One tyrosine stood out on this target, a SWIM-type domain-containing protein. It sat in a short helix, with the starting nanobody's framework, CDR1 and CDR2 all gathered around it. Nothing was measured at the bench: structures and outcomes alike were predicted by a computational model.

Target: MQGSNEQLKRICDKIRRDKGLGRGTTAKLSALFGDRATRALEAVRRRKVKKYVYQPSGRERWVVVGRSREYMVLPDAEYCTCEDFYFQVVNGVVPHCYHILAQKIAEALKGYDLIREDDSMYEFLSKEW

Starting nanobody: QVQLVESGGGSVQAGGSLRLSCAASGSTSNILLLGWFRQAPGKEREGVAALILLSGRIYYANSVKGRFTVSLDNAKNTVYLQMNSLKPEDTALYYCAAYSLVTTSNGRRVVKTYWGQGTQVTVSA

Predicted complex (target, then binder):
Amino acid sequence: MQGSNEQLKRICDKIRRDKGLGRGTTAKLSALFGDRATRALEAVRRRKVKKYVYQPSGRERWVVVGRSREYMVLPDAEYCTCEDFYFQVVNGVVPHCYHILAQKIAEALKGYDLIREDDSMYEFLSKEW
Amino acid sequence: QVQLVESGGGSVQAGGSLRLSCAASGSTSNILLLGWFRQAPGKEREGVAALILLSGRIYYANSVKGRFTVSLDNAKNTVYLQMNSLKPEDTALYYCAAYSLVTTSNGRRVVKTYWGQGTQVTVSA
């Protein structure tokens, strides 16, 4: 668990320095996280990672768009609203759900959509998470 | 800063029902998730059910779907676990958990997990 978190941080730092996602880095992600890395990379490629910035509060929320719903990620807390997080990540069975992986990779690549919304919309939009 | 007190545990025969309560007090305004875990002797602690407070979504472990129901009384800051059709396999110490967003001294926001002391549920054949 802890080893894979440190390796993910190093991978993301390399992505930031390279300003891209090389094949060696992709292979290392897949070796560390398996299918969840594949799902995360696909989500980033398909622009499913969104960063919402609410005004005037300045509140920021990361969202990963899934097949039928949206998932909120708090990256510093390594928290996600998905079922995989609660049953697998919290219990230490896996180090991250694919939504957290996708957010970290997208942030490092700058491969996300930035969406500005009014604070009045936060209550309504958060119901989807 | 969050205190959780479980109640409602006890002994019942298979097929019976129990209702667990978890009263939250203290700094409750930043709770993201309230949930139930259980631990049987000699086994790992496992998630039972969770309520995502902001959205109202509820997740259940497959082993309890259709038998257990989570509800919330906002006025009392109390989450309930209604357990129906209980089986001997449900015997465990049940814990309430709260995942709360807290701000560290350097302004960083992190999730802190608070646990109750647990309440025993025993289901006899």
């Amino acid at each position: 668990m802890q080893g894979s978190n440190e390796q993910l941080k190093r991978i993301c730092d390399k992505i930031r320095r390279d300003k891209g996602l090389g094949r060696g880095t992709t292979a290392k992600l897949s070796a560390l996280f398996g299918d969840r890395a594949t799902r995360a990379l696909e989500a980033v490629r398909r622009r499913k990672v969104k960063k919402y910035v609410y005004q005037p509060s300045g509140r920021e929320r990361w969202v990963v768009v899934g097949r039928s719903r949206e998932y909120m990620v708090l990256p510093d807390a390594e928290y996600c609203t998905c079922e995989d997080f609660y049953f697998q990540v919290v219990n230490g069975v896996v180090p991250h759900c694919y939504h957290i992986l996708a957010q970290k990779i997208a942030e490092a690549l700058k491969g996300y959509d930035l969406i500005r919304e009014d604070d009045s919309m936060y209550e309504f939009l958060s119901k989807e998470w | 800063q969050v205190q959780l007190v479980e109640s409602g545990g006890g002994s019942v025969q298979a097929g019976g029902s129990l209702r667990l309560s978890c009263a939250a007090s203290g700094s409750t305004s930043n709770i993201l998730l309230l949930g139930w875990f259980r631990q049987a002797p000699g086994k790992e602690r496992e998630g039972v059910a969770a309520l995502i407070l902001l959205s109202g979504r509820i997740y259940y472990a497959n082993s309890v779907k259709g038998r257990f129901t989570v509800s919330l009384d906002n006025a009392k800051n109390t989450v309930y676990l209604q357990m129906n059709s209980l089986k001997p396999e449900d015997t465990a110490l049940y814990y309430c958990a709260a995942y709360s967003l807290v701000t560290t001294s350097n302004g960083r926001r992190v999730v802190k997990t608070y646990w109750g002391q647990g309440t025993q549920v025993t289901v006899s054949a």

Counting sequentially along each chain, without antibody numbering, that tyrosine was Tyr86. The binder's Leu33, Phe37 and Ala50 rested against it, while its Tyr59 and Tyr99 covered neighbouring surfaces. A script made each mutant from the baseline, the best design up to that point.

## Mutant 1

L33M+Y59S ranked far worse. In the baseline, CDR1's Leu33 touched target Tyr86, while CDR2's Tyr59 hydrogen-bonded to target Arg69 and the Thr81 backbone and lay against Cys82, Glu83 and Phe87. Serine probably covered too little of that surface, but the mutant could not be placed reliably, and neither mutation was isolated.

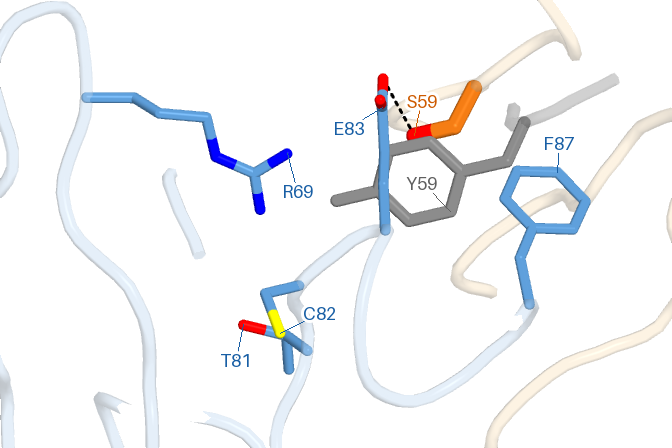
Y59S beside target Arg69, Thr81, Glu83 and Phe87, with the old side chain gray, the new orange and target residues blue. Each close-up shows one of several predicted models, with close polar atoms joined by dashes; the text counts only contacts that most of the models share.

## Mutant 2

R57T made a far poorer predicted binder. CDR2's Arg57 had leaned on target Arg69, so removing a like charge might have seemed helpful. Yet no dependable pose emerged, hinting that the long side chain offered something threonine could not.

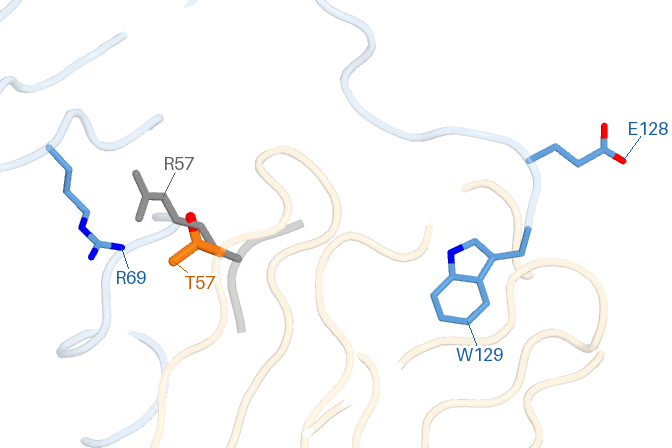
R57T with target Arg69, Glu128 and Trp129.

## Mutant 3

With K112Y, predicted affinity was lower. Lys112, in CDR3, had no consistent target contact, and the mutant's placement was uncertain, so the contacts offered no explanation.

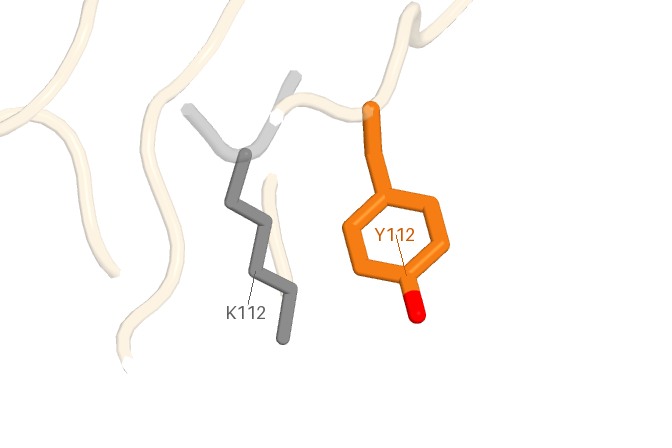
K112Y, with no target residue near enough to draw.

## Mutant 4

Y99R was strongly disfavored by the calculation. CDR3's Tyr99 had rested on target Phe85 and Val90. A charged side chain probably suited that hydrophobic patch poorly, and no convincing complex formed.

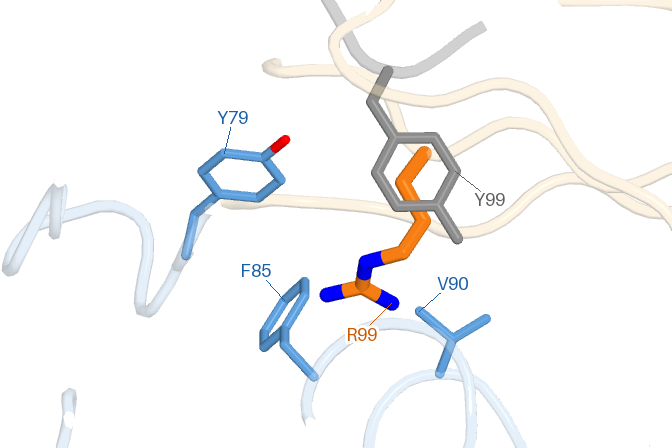
Y99R with target Tyr79, Phe85 and Val90.

## Mutant 5

S55D ranked far better and became the baseline. In CDR2, Ser55 had touched target Lys127, whereas Asp55 met target Thr81 in a shifted pose. Binder Leu32 gained a backbone hydrogen bond to target Tyr79, binder Leu33 reached target Phe85, and framework Arg45 bonded to the backbone of target Asn91. Contacts with target Ser126 and Arg69 were lost. The benefit seemed to come from this wider resettling, since the aspartate showed no salt bridge.

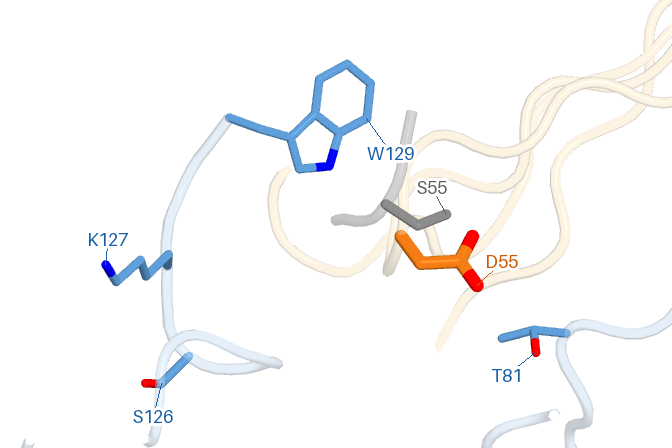
S55D with target Thr81, Ser126, Lys127 and Trp129.

## Mutant 6

After L54S+R57L, the modelled interaction got much weaker. CDR2's Leu54 had covered target Met72, Leu74 and Thr81; serine touched target Leu125 instead. Binder Arg57 had contacted target Tyr71 and hydrogen-bonded to the Glu70 backbone; leucine met target Arg69. The new bonds to target Tyr79 and Asn91 also vanished. Lost hydrophobic cover, lost hydrogen bonding or both could have been responsible.

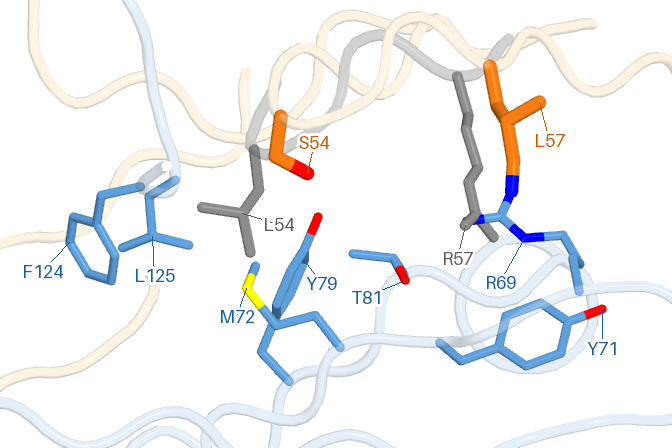
L54S+R57L with target Arg69, Tyr71, Met72, Thr81 and Leu125.

## Mutant 7

I52S lowered predicted affinity sharply. CDR2's Ile52 had sat against target Thr81, which serine only grazed. Although binder Asp55 gained a hydrogen bond there, contacts with target Tyr79, Phe85 and Val90 were lost. Nonpolar bulk here apparently supported the wider interface.

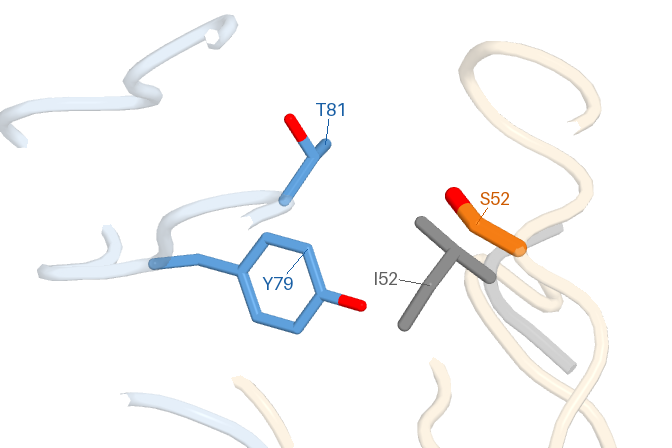
I52S with target Tyr79 and Thr81.

## Mutant 8

A50L ranked far worse. Ala50, in CDR2, had fitted directly against target Tyr86, and leucine left the binder without a credible placement. There was probably too little room for the larger side chain.

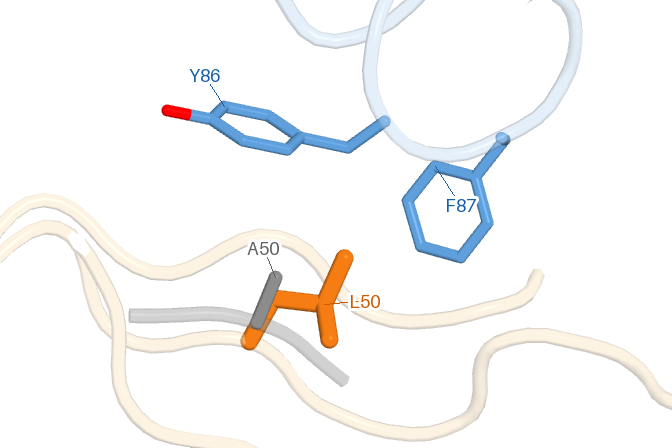
A50L with target Tyr86 and Phe87.

## Mutant 9

Y59L+T113S left predicted affinity about level, and the baseline stayed. Binder Leu59 lacked tyrosine's bond to the backbone of target Thr81 but touched Glu83, Tyr86 and Phe87. Binder Arg57 picked up a bond to that same backbone, perhaps compensating. In CDR3, Ser113 gave up only a glancing contact with target Val90.

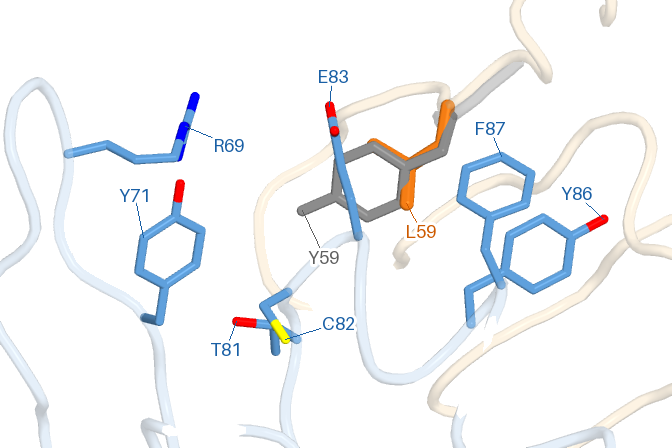
Y59L with target Thr81, Glu83, Tyr86 and Phe87.

## Mutant 10

Y99R, now on the Asp55 baseline, again gave a far poorer predicted binder. Here binder Tyr99 had hydrogen-bonded to the backbones of target Ala77 and Glu78 while lying against Tyr79 and Phe85. Arginine presumably could not do both jobs, and the pose became unreliable.

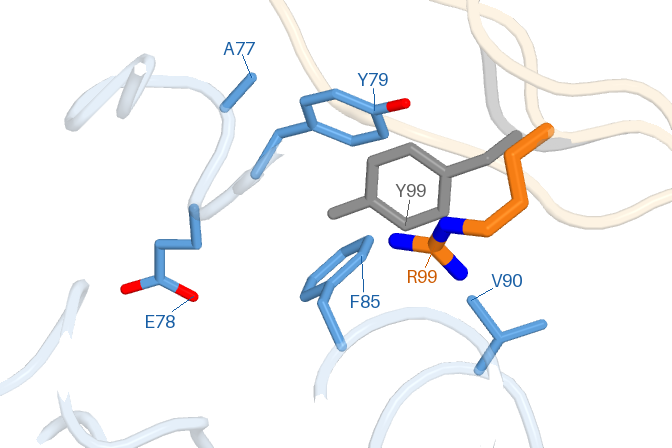
Y99R with target Ala77, Glu78, Tyr79 and Phe85.

## Mutant 11

N30G raised predicted affinity and was carried forward. CDR1's Asn30 had no regular target partner; glycine just brushed target Trp129, while binder Tyr59 left target Phe87. These small changes hardly explained the gain, though glycine may have eased the loop's conformation.

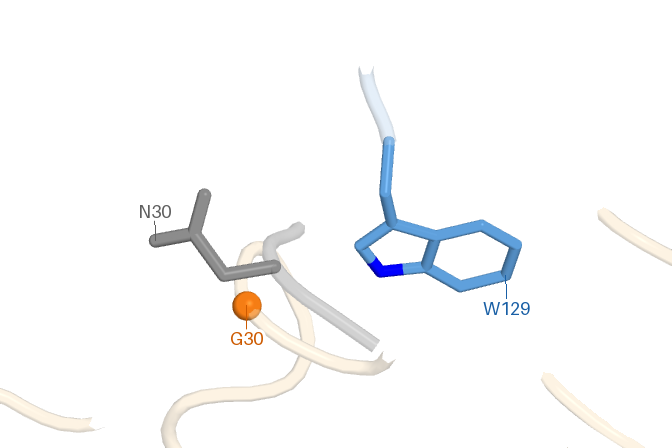
N30G with target Trp129.

## Mutant 12

G56D ranked about the same and was not kept. Neither residue at this CDR2 position held a target contact. Added packing elsewhere, on target Leu74 and Thr81, brought no evident advantage.

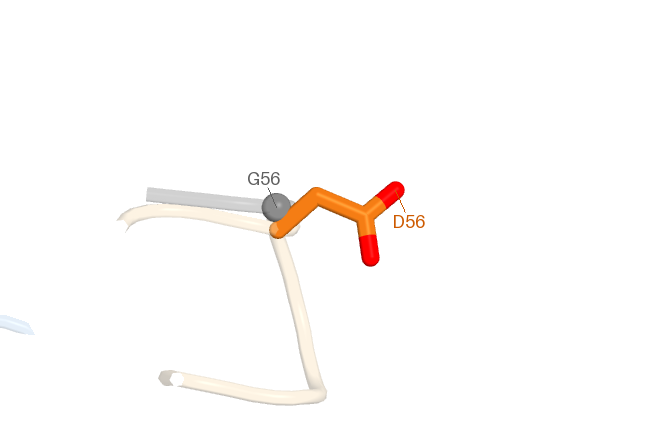
G56D, with no target residue within drawing range.

## Mutant 13

With Y99F, the modelled interaction became far weaker. Removing the hydroxyl removed the bonds to the backbones of target Ala77 and Glu78. The ring kept target Phe85 but traded Tyr79 for Tyr86 and Val90, and hydrogen bonds to target Tyr79 and Asn91 disappeared too. That hydroxyl seemed to hold the pose in register.

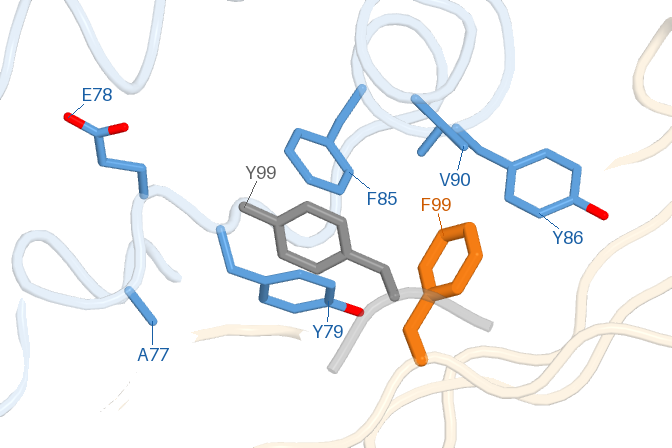
Y99F with target Ala77, Glu78, Tyr79, Phe85 and Val90.

## Mutant 14

The calculation disfavored L33F. CDR1's Leu33 had nestled among target Tyr79, Phe85 and Tyr86, whereas phenylalanine touched Tyr86 and Val90. Framework Arg45 also lost its bond to the backbone of target Asn91. The larger, rigid ring probably fitted this aromatic cluster less well.

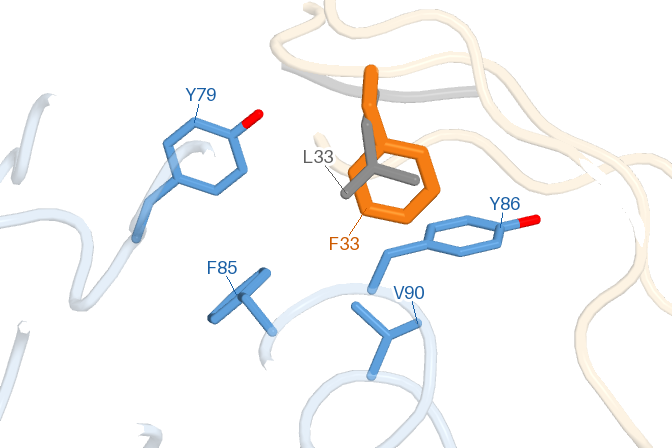
L33F with target Tyr79, Phe85, Tyr86 and Val90.

## Mutant 15

For G30P+Y59F, predicted affinity was far lower. Binder Pro30 met target Glu128 instead of Trp129. Binder Phe59 kept its packing and added target Phe87, but could not bond to the Thr81 backbone. Bonds to target Tyr79 and Asn91 also went. Since leucine had been tolerated at binder position 59, proline's rigidity was a plausible cause, though untested alone.

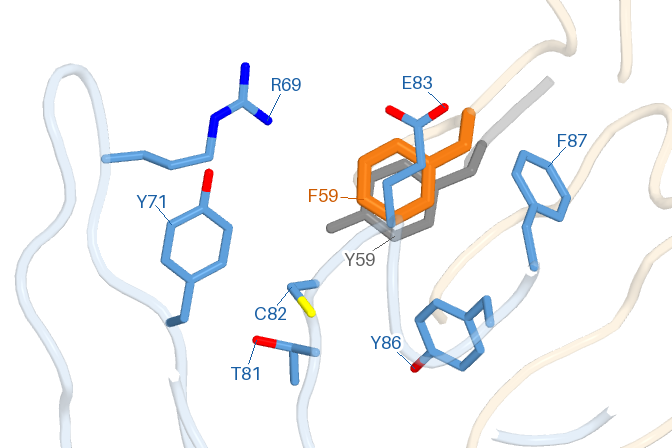
Y59F with target Thr81, Cys82, Glu83 and Phe87.

## Mutant 16

I52L+K112Y made a better predicted binder, and both mutations entered the baseline. Binder Leu52 stayed on target Thr81, now joined by its CDR2 neighbours Asp55 and Arg57, while CDR3's Tyr112 found no lasting partner. A snugger CDR2 was one possible explanation. However, K112Y had been tried alone only on the starting design, so credit could not be assigned.

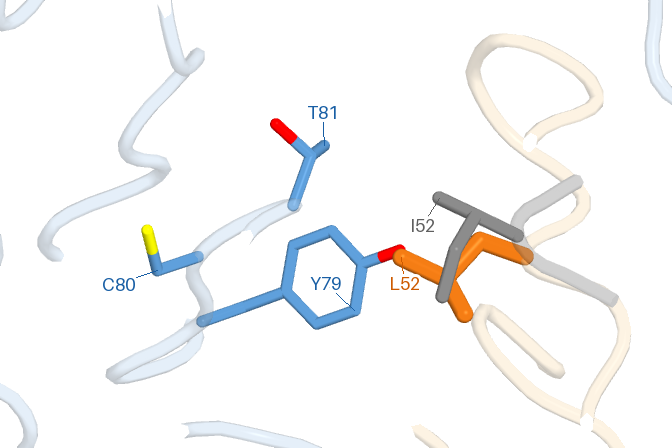
I52L with target Tyr79, Cys80 and Thr81.

## Mutant 17

L101R left the modelled interaction essentially unchanged and was not adopted. Both side chains at this CDR3 position touched target Ala77, suggesting that arginine's aliphatic stem could stand in for leucine.

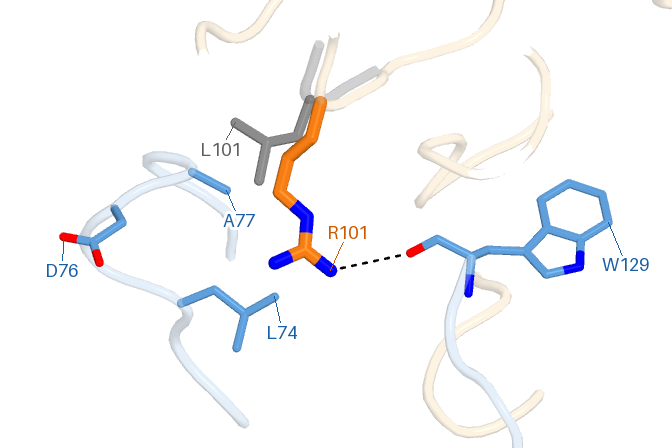
L101R with target Leu74, Asp76, Ala77 and Trp129.

## The design and its lessons

The overall best was mutant 16, which carried N30G+I52L+S55D+K112Y. It ranked far better than the start, with a confidently predicted interface.

Final nanobody: QVQLVESGGGSVQAGGSLRLSCAASGSTSGILLLGWFRQAPGKEREGVAALLLLDGRIYYANSVKGRFTVSLDNAKNTVYLQMNSLKPEDTALYYCAAYSLVTTSNGRRVVYTYWGQGTQVTVSA

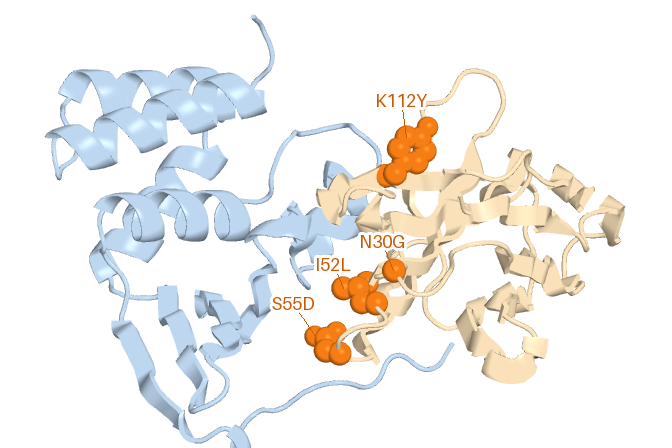
The final complex, with the target pale blue, the binder pale orange and side chains differing from the start as orange spheres.

So what did this target want? The predictions favored a close fit around its Tyr86, supplied by the binder's small Ala50, aliphatic Leu33 and aromatic Phe37. They favored tyrosine at binder position 99, with its ring on target Tyr79 and Phe85 and its hydroxyl reaching the nearby backbone. Hydrogen bonds from binder Leu32 to target Tyr79, and from binder Arg45 to target Asn91, accompanied the preferred pose.

In CDR2, the calculation favored aliphatic bulk at 52 and aspartate at 55, both against target Thr81. Binder Leu54 covered the hydrophobic target residues Met72 and Leu74, and binder Arg57 reached the backbone of target Glu70 despite a nearby like charge. Elsewhere in the binder, glycine was favored at 30, position 59 accepted tyrosine or, in a double mutant, leucine, and positions 56 and 101 tolerated charge.

The binder changes to avoid, by these predictions, were extra bulk at 33 or 50, small polar residues at 52 or 57, and replacement of Tyr99, even by phenylalanine.